A binder for this site on the DUF3892 domain-containing protein from an Opitutae bacterium has to cover exposed aromatic rings while accommodating the positively charged side chains around them. The binder here is a nanobody of 120 residues. All structures and binding effects below are computed rather than measured, and may be mistaken.

Target sequence: MVRKINNEYYLNRAEAVSYILQAYHAKWCFARWSRDEVAFSYEDKGGERKRFLVPAYKTKSSKNVRVRKFDLDHFFSNED

Starting nanobody: EVQLVESGGGLVQAGGSLRLSCAASGFTFSDEIMTWYRQAPGKEREWVAAIDDEGNTRYADSVKGRFTISRDNSKNTVYLQMNSLKPEDTAVYYCNVGLFDGFRLLGSYWGQGTQVTVSS

Predicted starting complex, target first:
């Protein structure tokens, strides 16, 4: 379930992968999930393989690691 | 030297099944995401399926429910089980790996392909 905290959206693994597939039209996407950082590997809509890293976040109310939607959107806004 | 060798293609009637194999060498197979692509005559190469190092899978919509990608790390081999085959599945099937140094793509490597022909 997507979490909104202080006007920021925080996504678990399944939510983040689904977001990349749907919003940015990746053909496929996998995530390596860890406590400090998350790496995504994907193929873009043009067929090029890419890999990138975003910060991982823990909240006081959750032991699960999440990523910010903002960090995903920021990466993709810099893609040509 | 990276090598990918596909096998298992052939002629099959619609509704039939085939299992493709891709034997890999020259890299640490167990660490890498492996993919299958296909290319029909006169068309662009299209992605079919992918499997990561943990065994998670993704499929193109056109093959979901009919095709299954799997891997055997002890044999450095990735498989594509193709069921309920249709004439539109006729293509040369390729396996592929992308190798990275950190987050920089070093190269994308392809096998020679194996022909699958599905007759109506």
């Amino acid at each position: 379930m997507v979490r909104k905290i202080n006007n920021e959206y925080y996504l678990n693994r399944a939510e983040a992968v689904s977001y990349i597939l749907q919003a940015y039209h990746a053909k496929w996407c996998f995530a390596r999930w860890s406590r400090d950082e998350v790496a995504f590997s994907y193929e873009d809509k043009g067929g090029e393989r890419k890999r990138f890293l975003v910060p991982a976040y823990k909240t006081k109310s959750s032991k699960n690691v999440r990523v910010r939607k903002f960090d995903l959107d920021h990466f993709f806004s810099n893609e040509d | 030297e990276v090598q990918l060798v596909e096998s298992g293609g052939g002629l099959v009637q619609a509704g039939g099944s085939l299992r493709l194999s891709c034997a890999a060498s020259g890299f640490t197979f167990s660490d890498e995401i492996m993919t299958w692509y296909r290319q029909a005559p006169g068309k662009e190469r299209e992605w079919v399926a992918a499997i990561d190092d943990e065994g998670n899978t993704r499929y193109a919509d056109s093959v979901k429910g009919r095709f299954t990608i799997s891997r055997d790390n002890s044999k450095n081999t990735v498989y594509l089980q193709m069921n309920s085959l249709k004439p539109e599945d006729t293509a040369v099937y390729y396996c592929n790996v992308g190798l990275f140094d950190g987050f920089r793509l070093l190269g994308s490597y392809w096998g020679q392909g194996t022909q699958v022909t599905v007759s109506s």

Numbering is sequential along each chain, with no antibody scheme. At the start, the nanobody's CDR1, CDR2 and framework cover target Trp28 and Phe30, while its CDR3 lies along the target strand from Arg49 to Leu53. Edits are always in the nanobody, and each candidate is compared with the working design, the best so far.

The first candidate is I33R+R58K. Ile33 in CDR1 and Arg58 in CDR2 both rest against target Trp28 and Phe30. The pair is expected to hurt badly, and no reliable pose emerges. A charge replacing isoleucine beside the rings may be costly, though the edits cannot be separated.

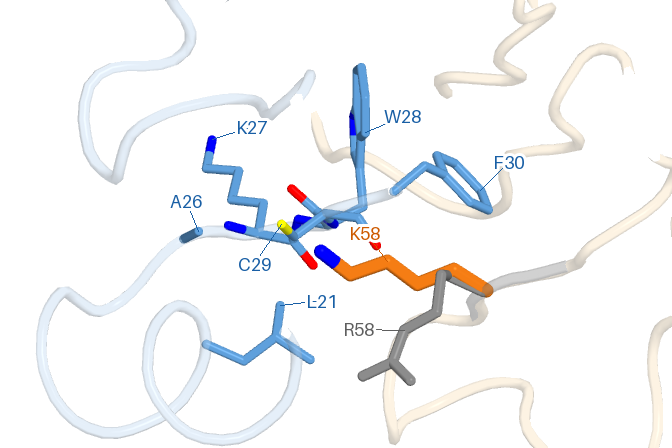
R58K, overlaid on the earlier pose near target Trp28 and Phe30, with the old side chain gray, the new one orange and target residues blue. These views use one predicted model apiece and draw its polar contacts as dashes; the text counts only contacts that most of the models share.

In I51L+F103Y, Ile51 of CDR2 grazes target Phe30, and Phe103 of CDR3 lies against target Arg51, Phe52 and Leu53. The change is predicted to be neutral and is not kept. Both replacements make the same contacts, suggesting that the added hydroxyl is tolerated but brings little.

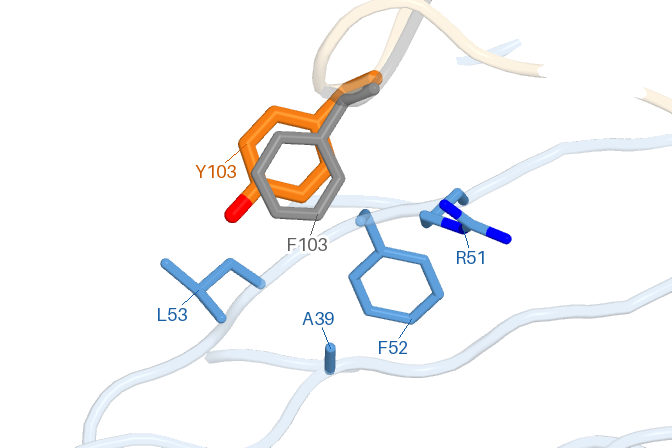
F103Y beside target Arg51, Phe52 and Leu53.

G98A adds a methyl group in CDR3, where glycine just brushes target Arg49. This candidate is predicted to bind far more weakly. Its placement is uncertain, so contacts offer no explanation.

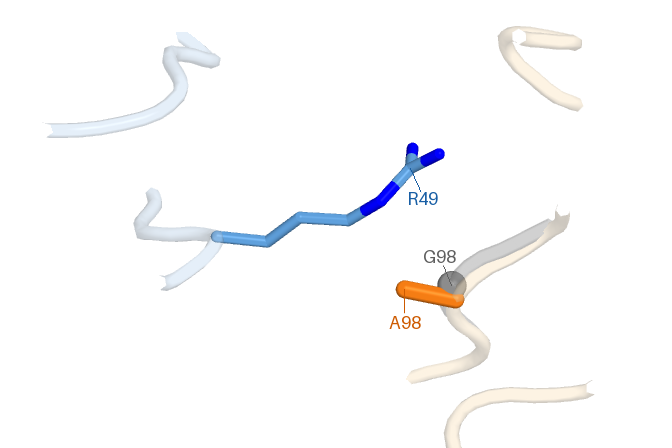
G98A, overlaid on the earlier pose near target Arg49.

T57S+G102L changes Thr57 in CDR2, marginally in touch with target Phe30, and Gly102 in CDR3, equally marginal at target Arg51. Little difference in binding is expected, and the working design stands. Both positions stay peripheral, which probably explains the indifference.

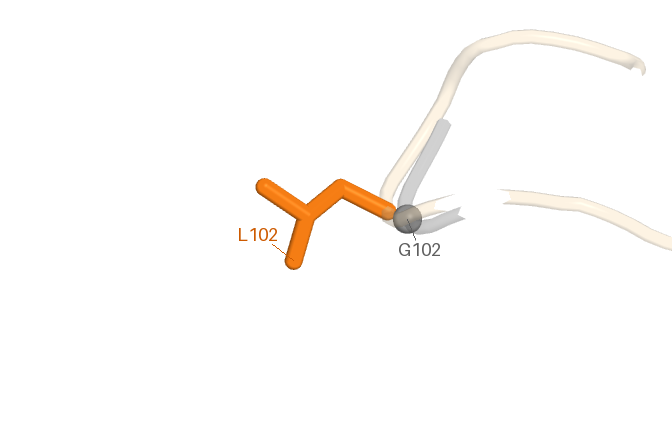
G102L, with no target residue near enough to be drawn.

I33T+F100A shrinks Ile33, on target Trp28 and Phe30, and Phe100, which spans target Arg49, Lys50 and Arg51 from CDR3. The edits are predicted to be strongly deleterious. No dependable pose is found, plausibly because nonpolar surface is lost from both patches at once.

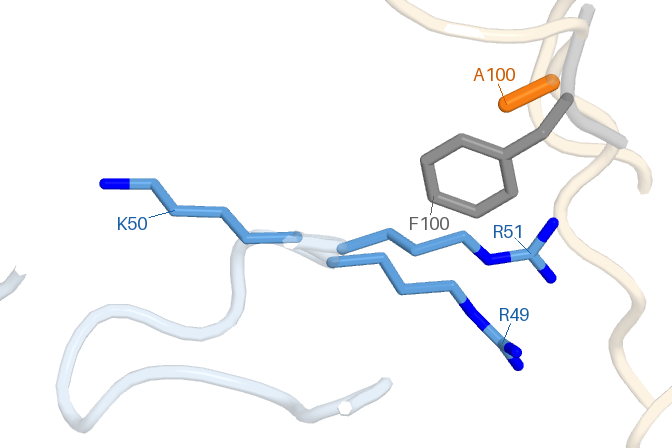
F100A, overlaid on the earlier pose by target Arg49, Lys50 and Arg51.

N56V+T57V puts valines in CDR2, where Asn56 leans on target Phe30 and Thr57 only skims it. The predicted effect is neutral, and neither edit is retained. The contacts persist, so extra hydrophobicity at this edge seems to add little.

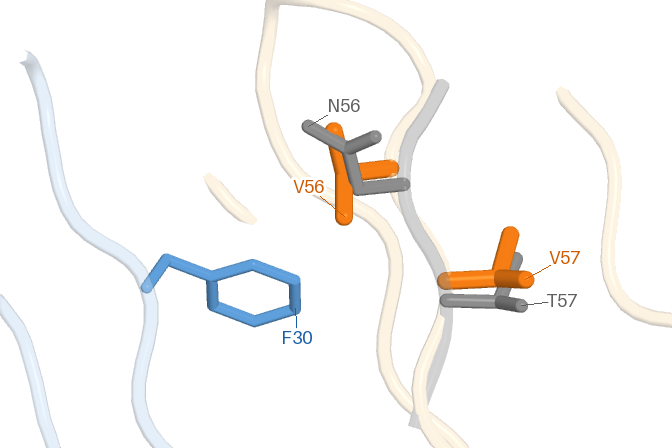
N56V+T57V next to target Phe30.

R58Q removes the charge from a side chain lying on target Trp28 and Phe30. It is expected to help, and becomes the working design. Gln58 keeps the ring contacts and adds a hydrogen bond to the backbone of target Cys29. An amide suits an exposed strand edge, and shedding positive charge may also suit this basic surface.

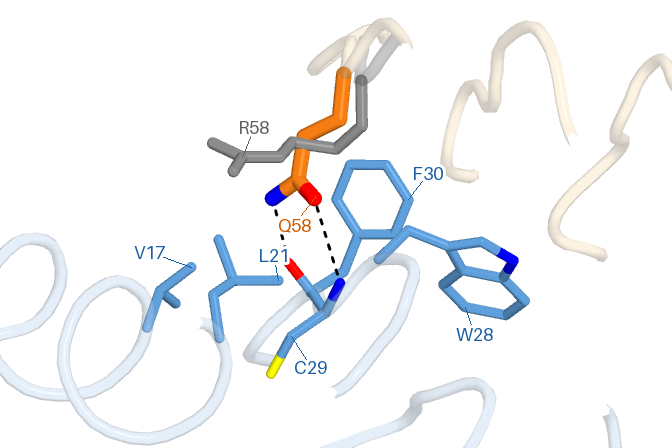
R58Q with target Trp28, Cys29 and Phe30.

G98A+F103I revisits Gly98, at the fringe of target Arg49, and Phe103, on target Arg51, Phe52 and Leu53. The candidate is predicted to bind more tightly, and both edits are carried forward. Ala98 now sits against Arg49, while Ile103 keeps the ring's former partners. Since G98A fared poorly alone, its effect apparently depends on context, perhaps Ile103 or Gln58.

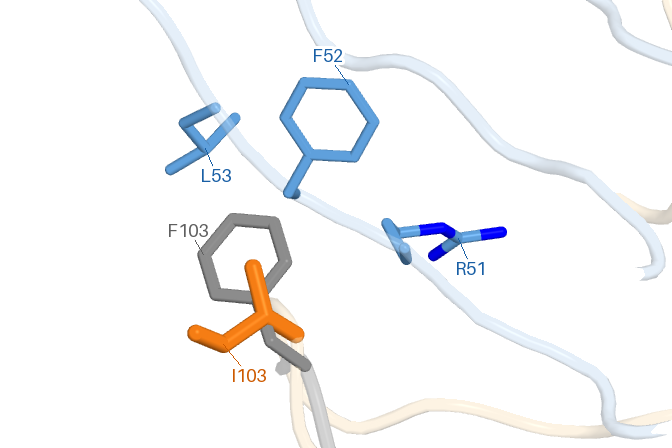
F103I against target Arg51, Phe52 and Leu53.

E32N+Q58R alters Glu32 in CDR1, which has no lasting target contact, and Gln58, which meets target Trp28, Phe30 and the Cys29 backbone. A large loss of binding is predicted, with no trustworthy pose. Giving up the glutamine's hydrogen bond could contribute, as could the more positive net charge.

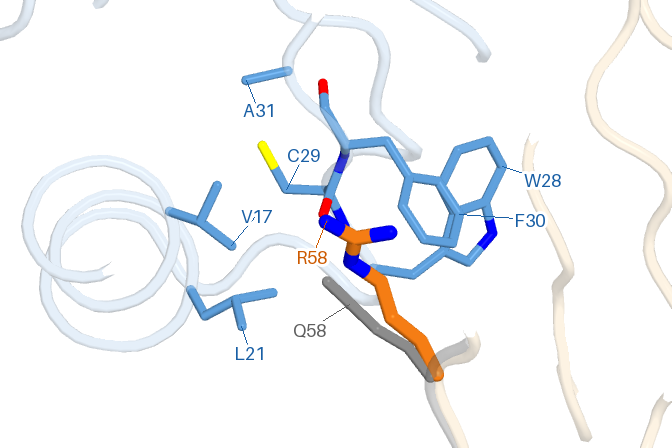
Q58R, overlaid on the earlier pose near target Trp28, Cys29 and Phe30.

Q58N shortens the same glutamine by a methylene but keeps an amide. It is expected to hurt considerably. Asn58 still touches target Trp28 and Phe30 but loses the bond to Cys29, and a new hydrogen bond from the nanobody's Asp31 backbone to target Arg32 does not compensate. Reach appears to matter as much as the functional group.

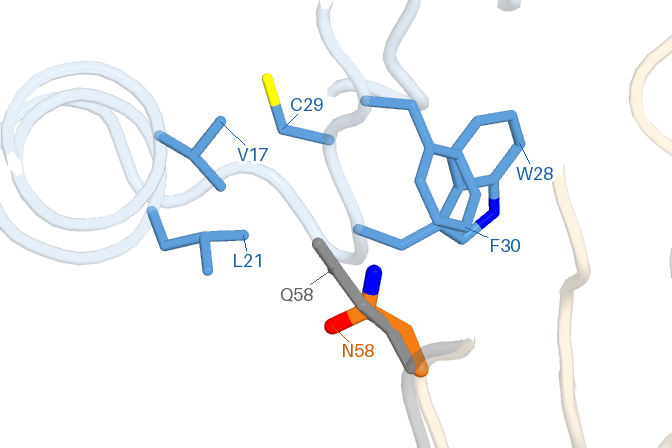
Q58N with target Trp28, Cys29 and Phe30.

F100D+I103L changes both CDR3 residues covering the target strand, Phe100 on Arg49 to Arg51 and Ile103 on Arg51 to Leu53. Predicted binding is much weaker. Asp100 hardly reaches Arg51 and Leu103 has no stable contact, although the nanobody's Gln58 gains packing on target Cys29. A negative charge seems a poor substitute for covering this strand, but either edit could be responsible.

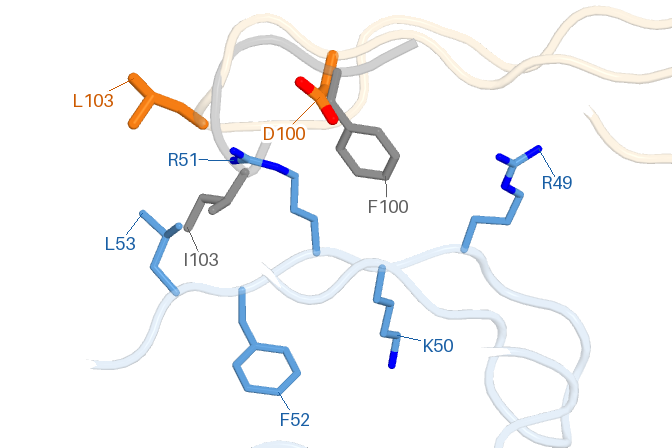
F100D+I103L along target Arg49 to Leu53.

A98I+I103A enlarges Ala98, against target Arg49, and trims Ile103, against target Arg51, Phe52 and Leu53. This is predicted to be highly deleterious. Ile98 reaches target Trp28 as well as Arg49, but Ala103 only grazes Arg51 and Leu53, and the nanobody's Asn96 loses its hydrogen bond to Arg49. Crowding at one position and lost coverage at the other may both count.

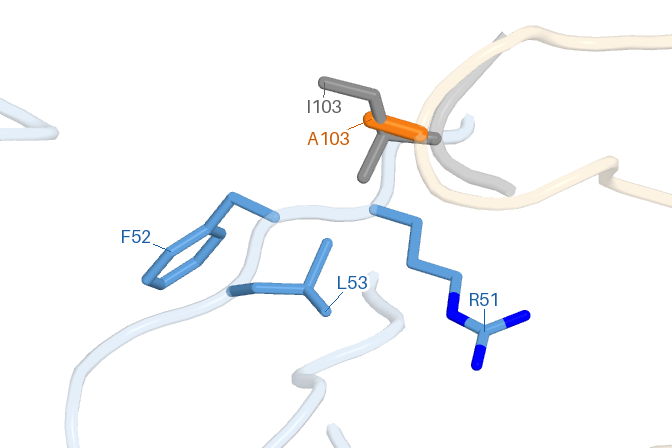
I103A beside target Arg51, Phe52 and Leu53.

A50L+F100Y enlarges Ala50 of CDR2, which sits on target Trp28 and Phe30, and adds a hydroxyl to Phe100, on target Arg49 to Arg51. The pair is expected to hurt severely, and the model cannot place it with confidence. Leucine may not fit against the rings, though the tyrosine is not tested separately.

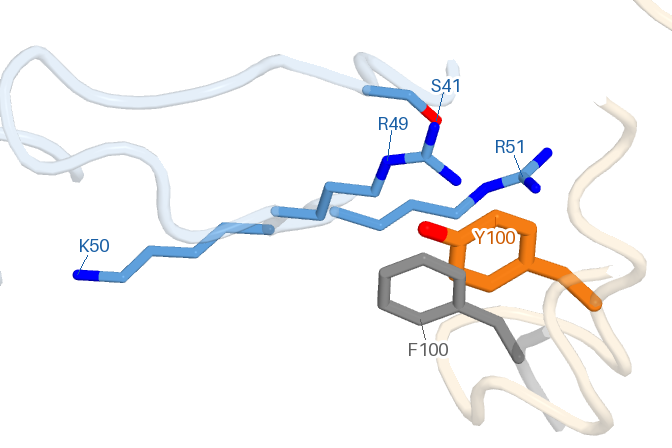
F100Y near target Ser41, Arg49, Lys50 and Arg51.

T35V+F100L replaces Thr35 of CDR1, which touches target Trp28 and hydrogen-bonds to target Arg49, along with Phe100 on the same basic stretch. The candidate is predicted to bind more weakly. Val35 keeps Trp28 but cannot make the hydrogen bond, Leu100 retains only Arg51, and the nanobody's Ile103 leaves target Phe52. Both lost polarity and reduced coverage are plausible causes.

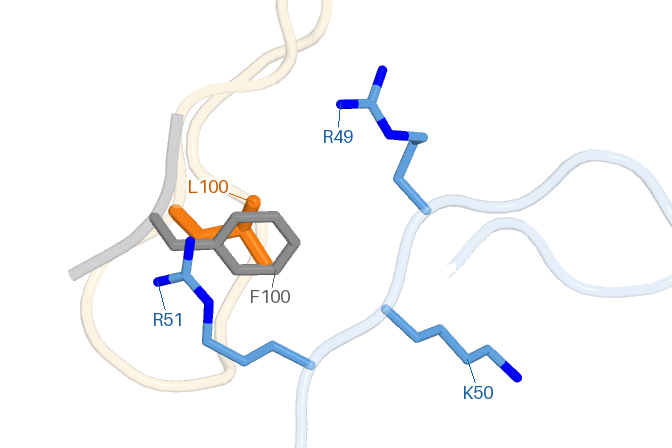
F100L by target Arg49, Lys50 and Arg51.

N96L replaces a CDR3 asparagine that hydrogen-bonds to target Arg49. Its predicted effect is strongly deleterious. Leu96 presses against the arginine instead, probably enclosing a charged group while depriving it of a polar partner.

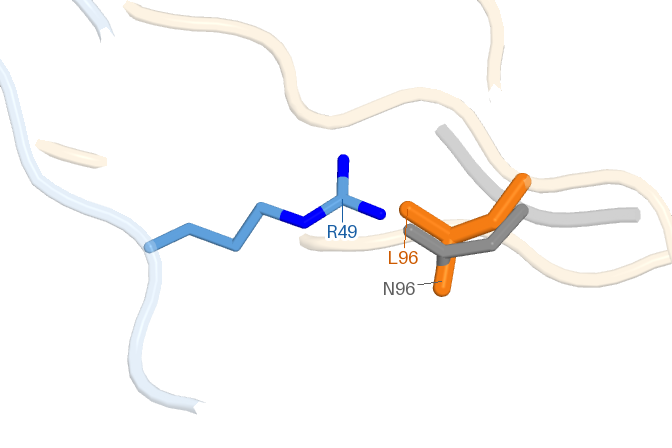
N96L beside target Arg49.

N96L+S108D combines that same replacement of the Arg49 partner with an edit at Ser108, a CDR3 residue without a persistent target contact. Together they are predicted to be beneficial, and both enter the working design. Leu96 again lies on target Arg49, but Asp108 now forms a salt bridge with it. The aspartate accounts for the reversal, likely by satisfying the charge that leucine covers. Whether it would help without Leu96 is untested.

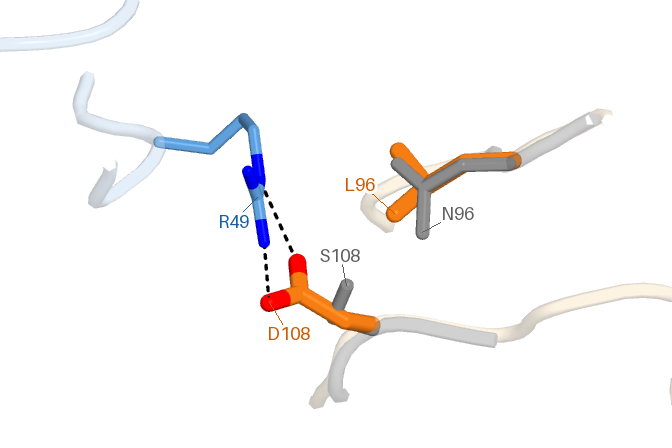
N96L+S108D around target Arg49.

T57E+D108L changes Thr57, at the margin of target Phe30, and Asp108, paired with target Arg49. Much weaker binding is predicted. The nanobody adopts a different pose, with Leu108 on target Trp28 and Phe30 and Glu57 making no consistent contact. Losing the salt bridge is the likelier cause, given the earlier result for N96L alone.

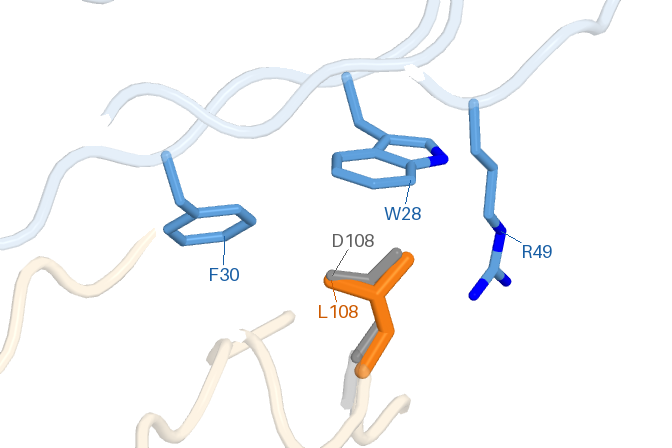
D108L with target Trp28, Phe30 and Arg49, the old binder overlaid on the new pose.

I33L+G102I alters Ile33, on target Trp28 and Phe30, and Gly102, which skims target Arg51. The edits are expected to hurt substantially. Leu33 still meets both rings and Ile102 makes no firm contact, but the nanobody's Ala50 and Gln58 lose target Trp28, and its Asp53 loses a salt bridge to target Arg32. The different branching at 33 may shift CDR2, although Ile102 could also be responsible.

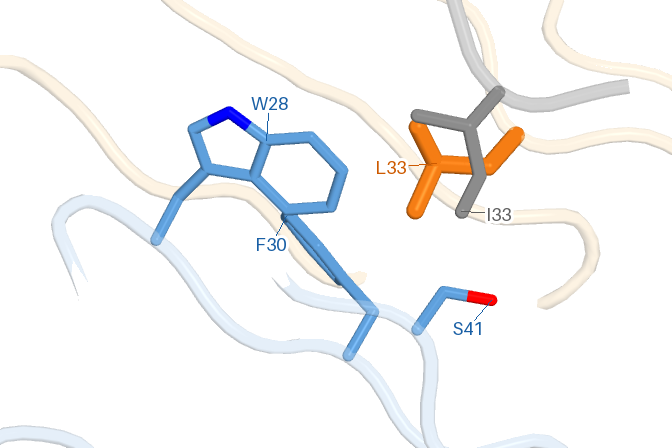
I33L near target Trp28, Phe30 and Ser41.

The best design overall carries R58Q+N96L+G98A+F103I+S108D. It is predicted to bind far more tightly than the start, with a confidently modelled interface.

Final nanobody: EVQLVESGGGLVQAGGSLRLSCAASGFTFSDEIMTWYRQAPGKEREWVAAIDDEGNTQYADSVKGRFTISRDNSKNTVYLQMNSLKPEDTAVYYCLVALFDGIRLLGDYWGQGTQVTVSS

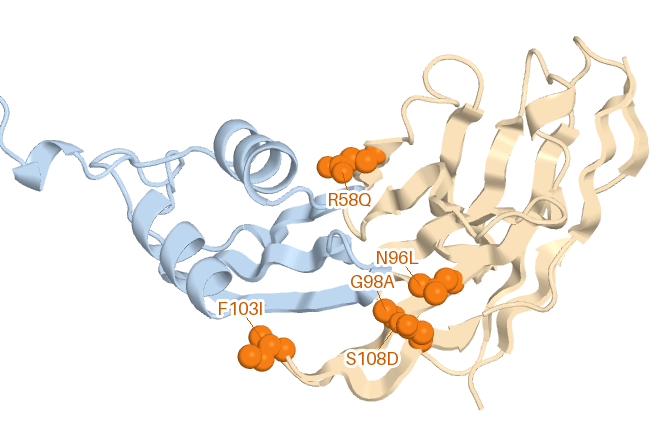
The final complex, with the target pale blue, the nanobody pale orange and side chains that differ from the start as orange spheres.

The predictions favor a close fit over target Trp28 and Phe30, built from the nanobody's Ile33, Trp47 and small Ala50, with Gln58 long enough to reach the target Cys29 backbone. Target Arg49 is best served by nonpolar cover from Leu96 and Ala98 together with polar partners, Asp108 and framework Tyr37, which also hydrogen-bonds to target Glu43. Farther along that strand, the favored nanobody residues are Phe100 and a sizeable hydrophobe at 103, here isoleucine. The nanobody's acidic Asp53 and Glu54 pair with target Arg32, and Glu54 also with target Arg13, though neither was varied.

Nanobody positions 51, 56, 57 and 102 tolerate some changes without predicted gain. The predictions argue against shortening Gln58 or covering target Arg49 with Leu96 without a countercharge. Less certainly, because the evidence comes from paired edits, they also discourage adding positive charge by the rings, enlarging Ala50, replacing Ile33, and shrinking the side chains at 100 or 103 until they no longer cover the strand.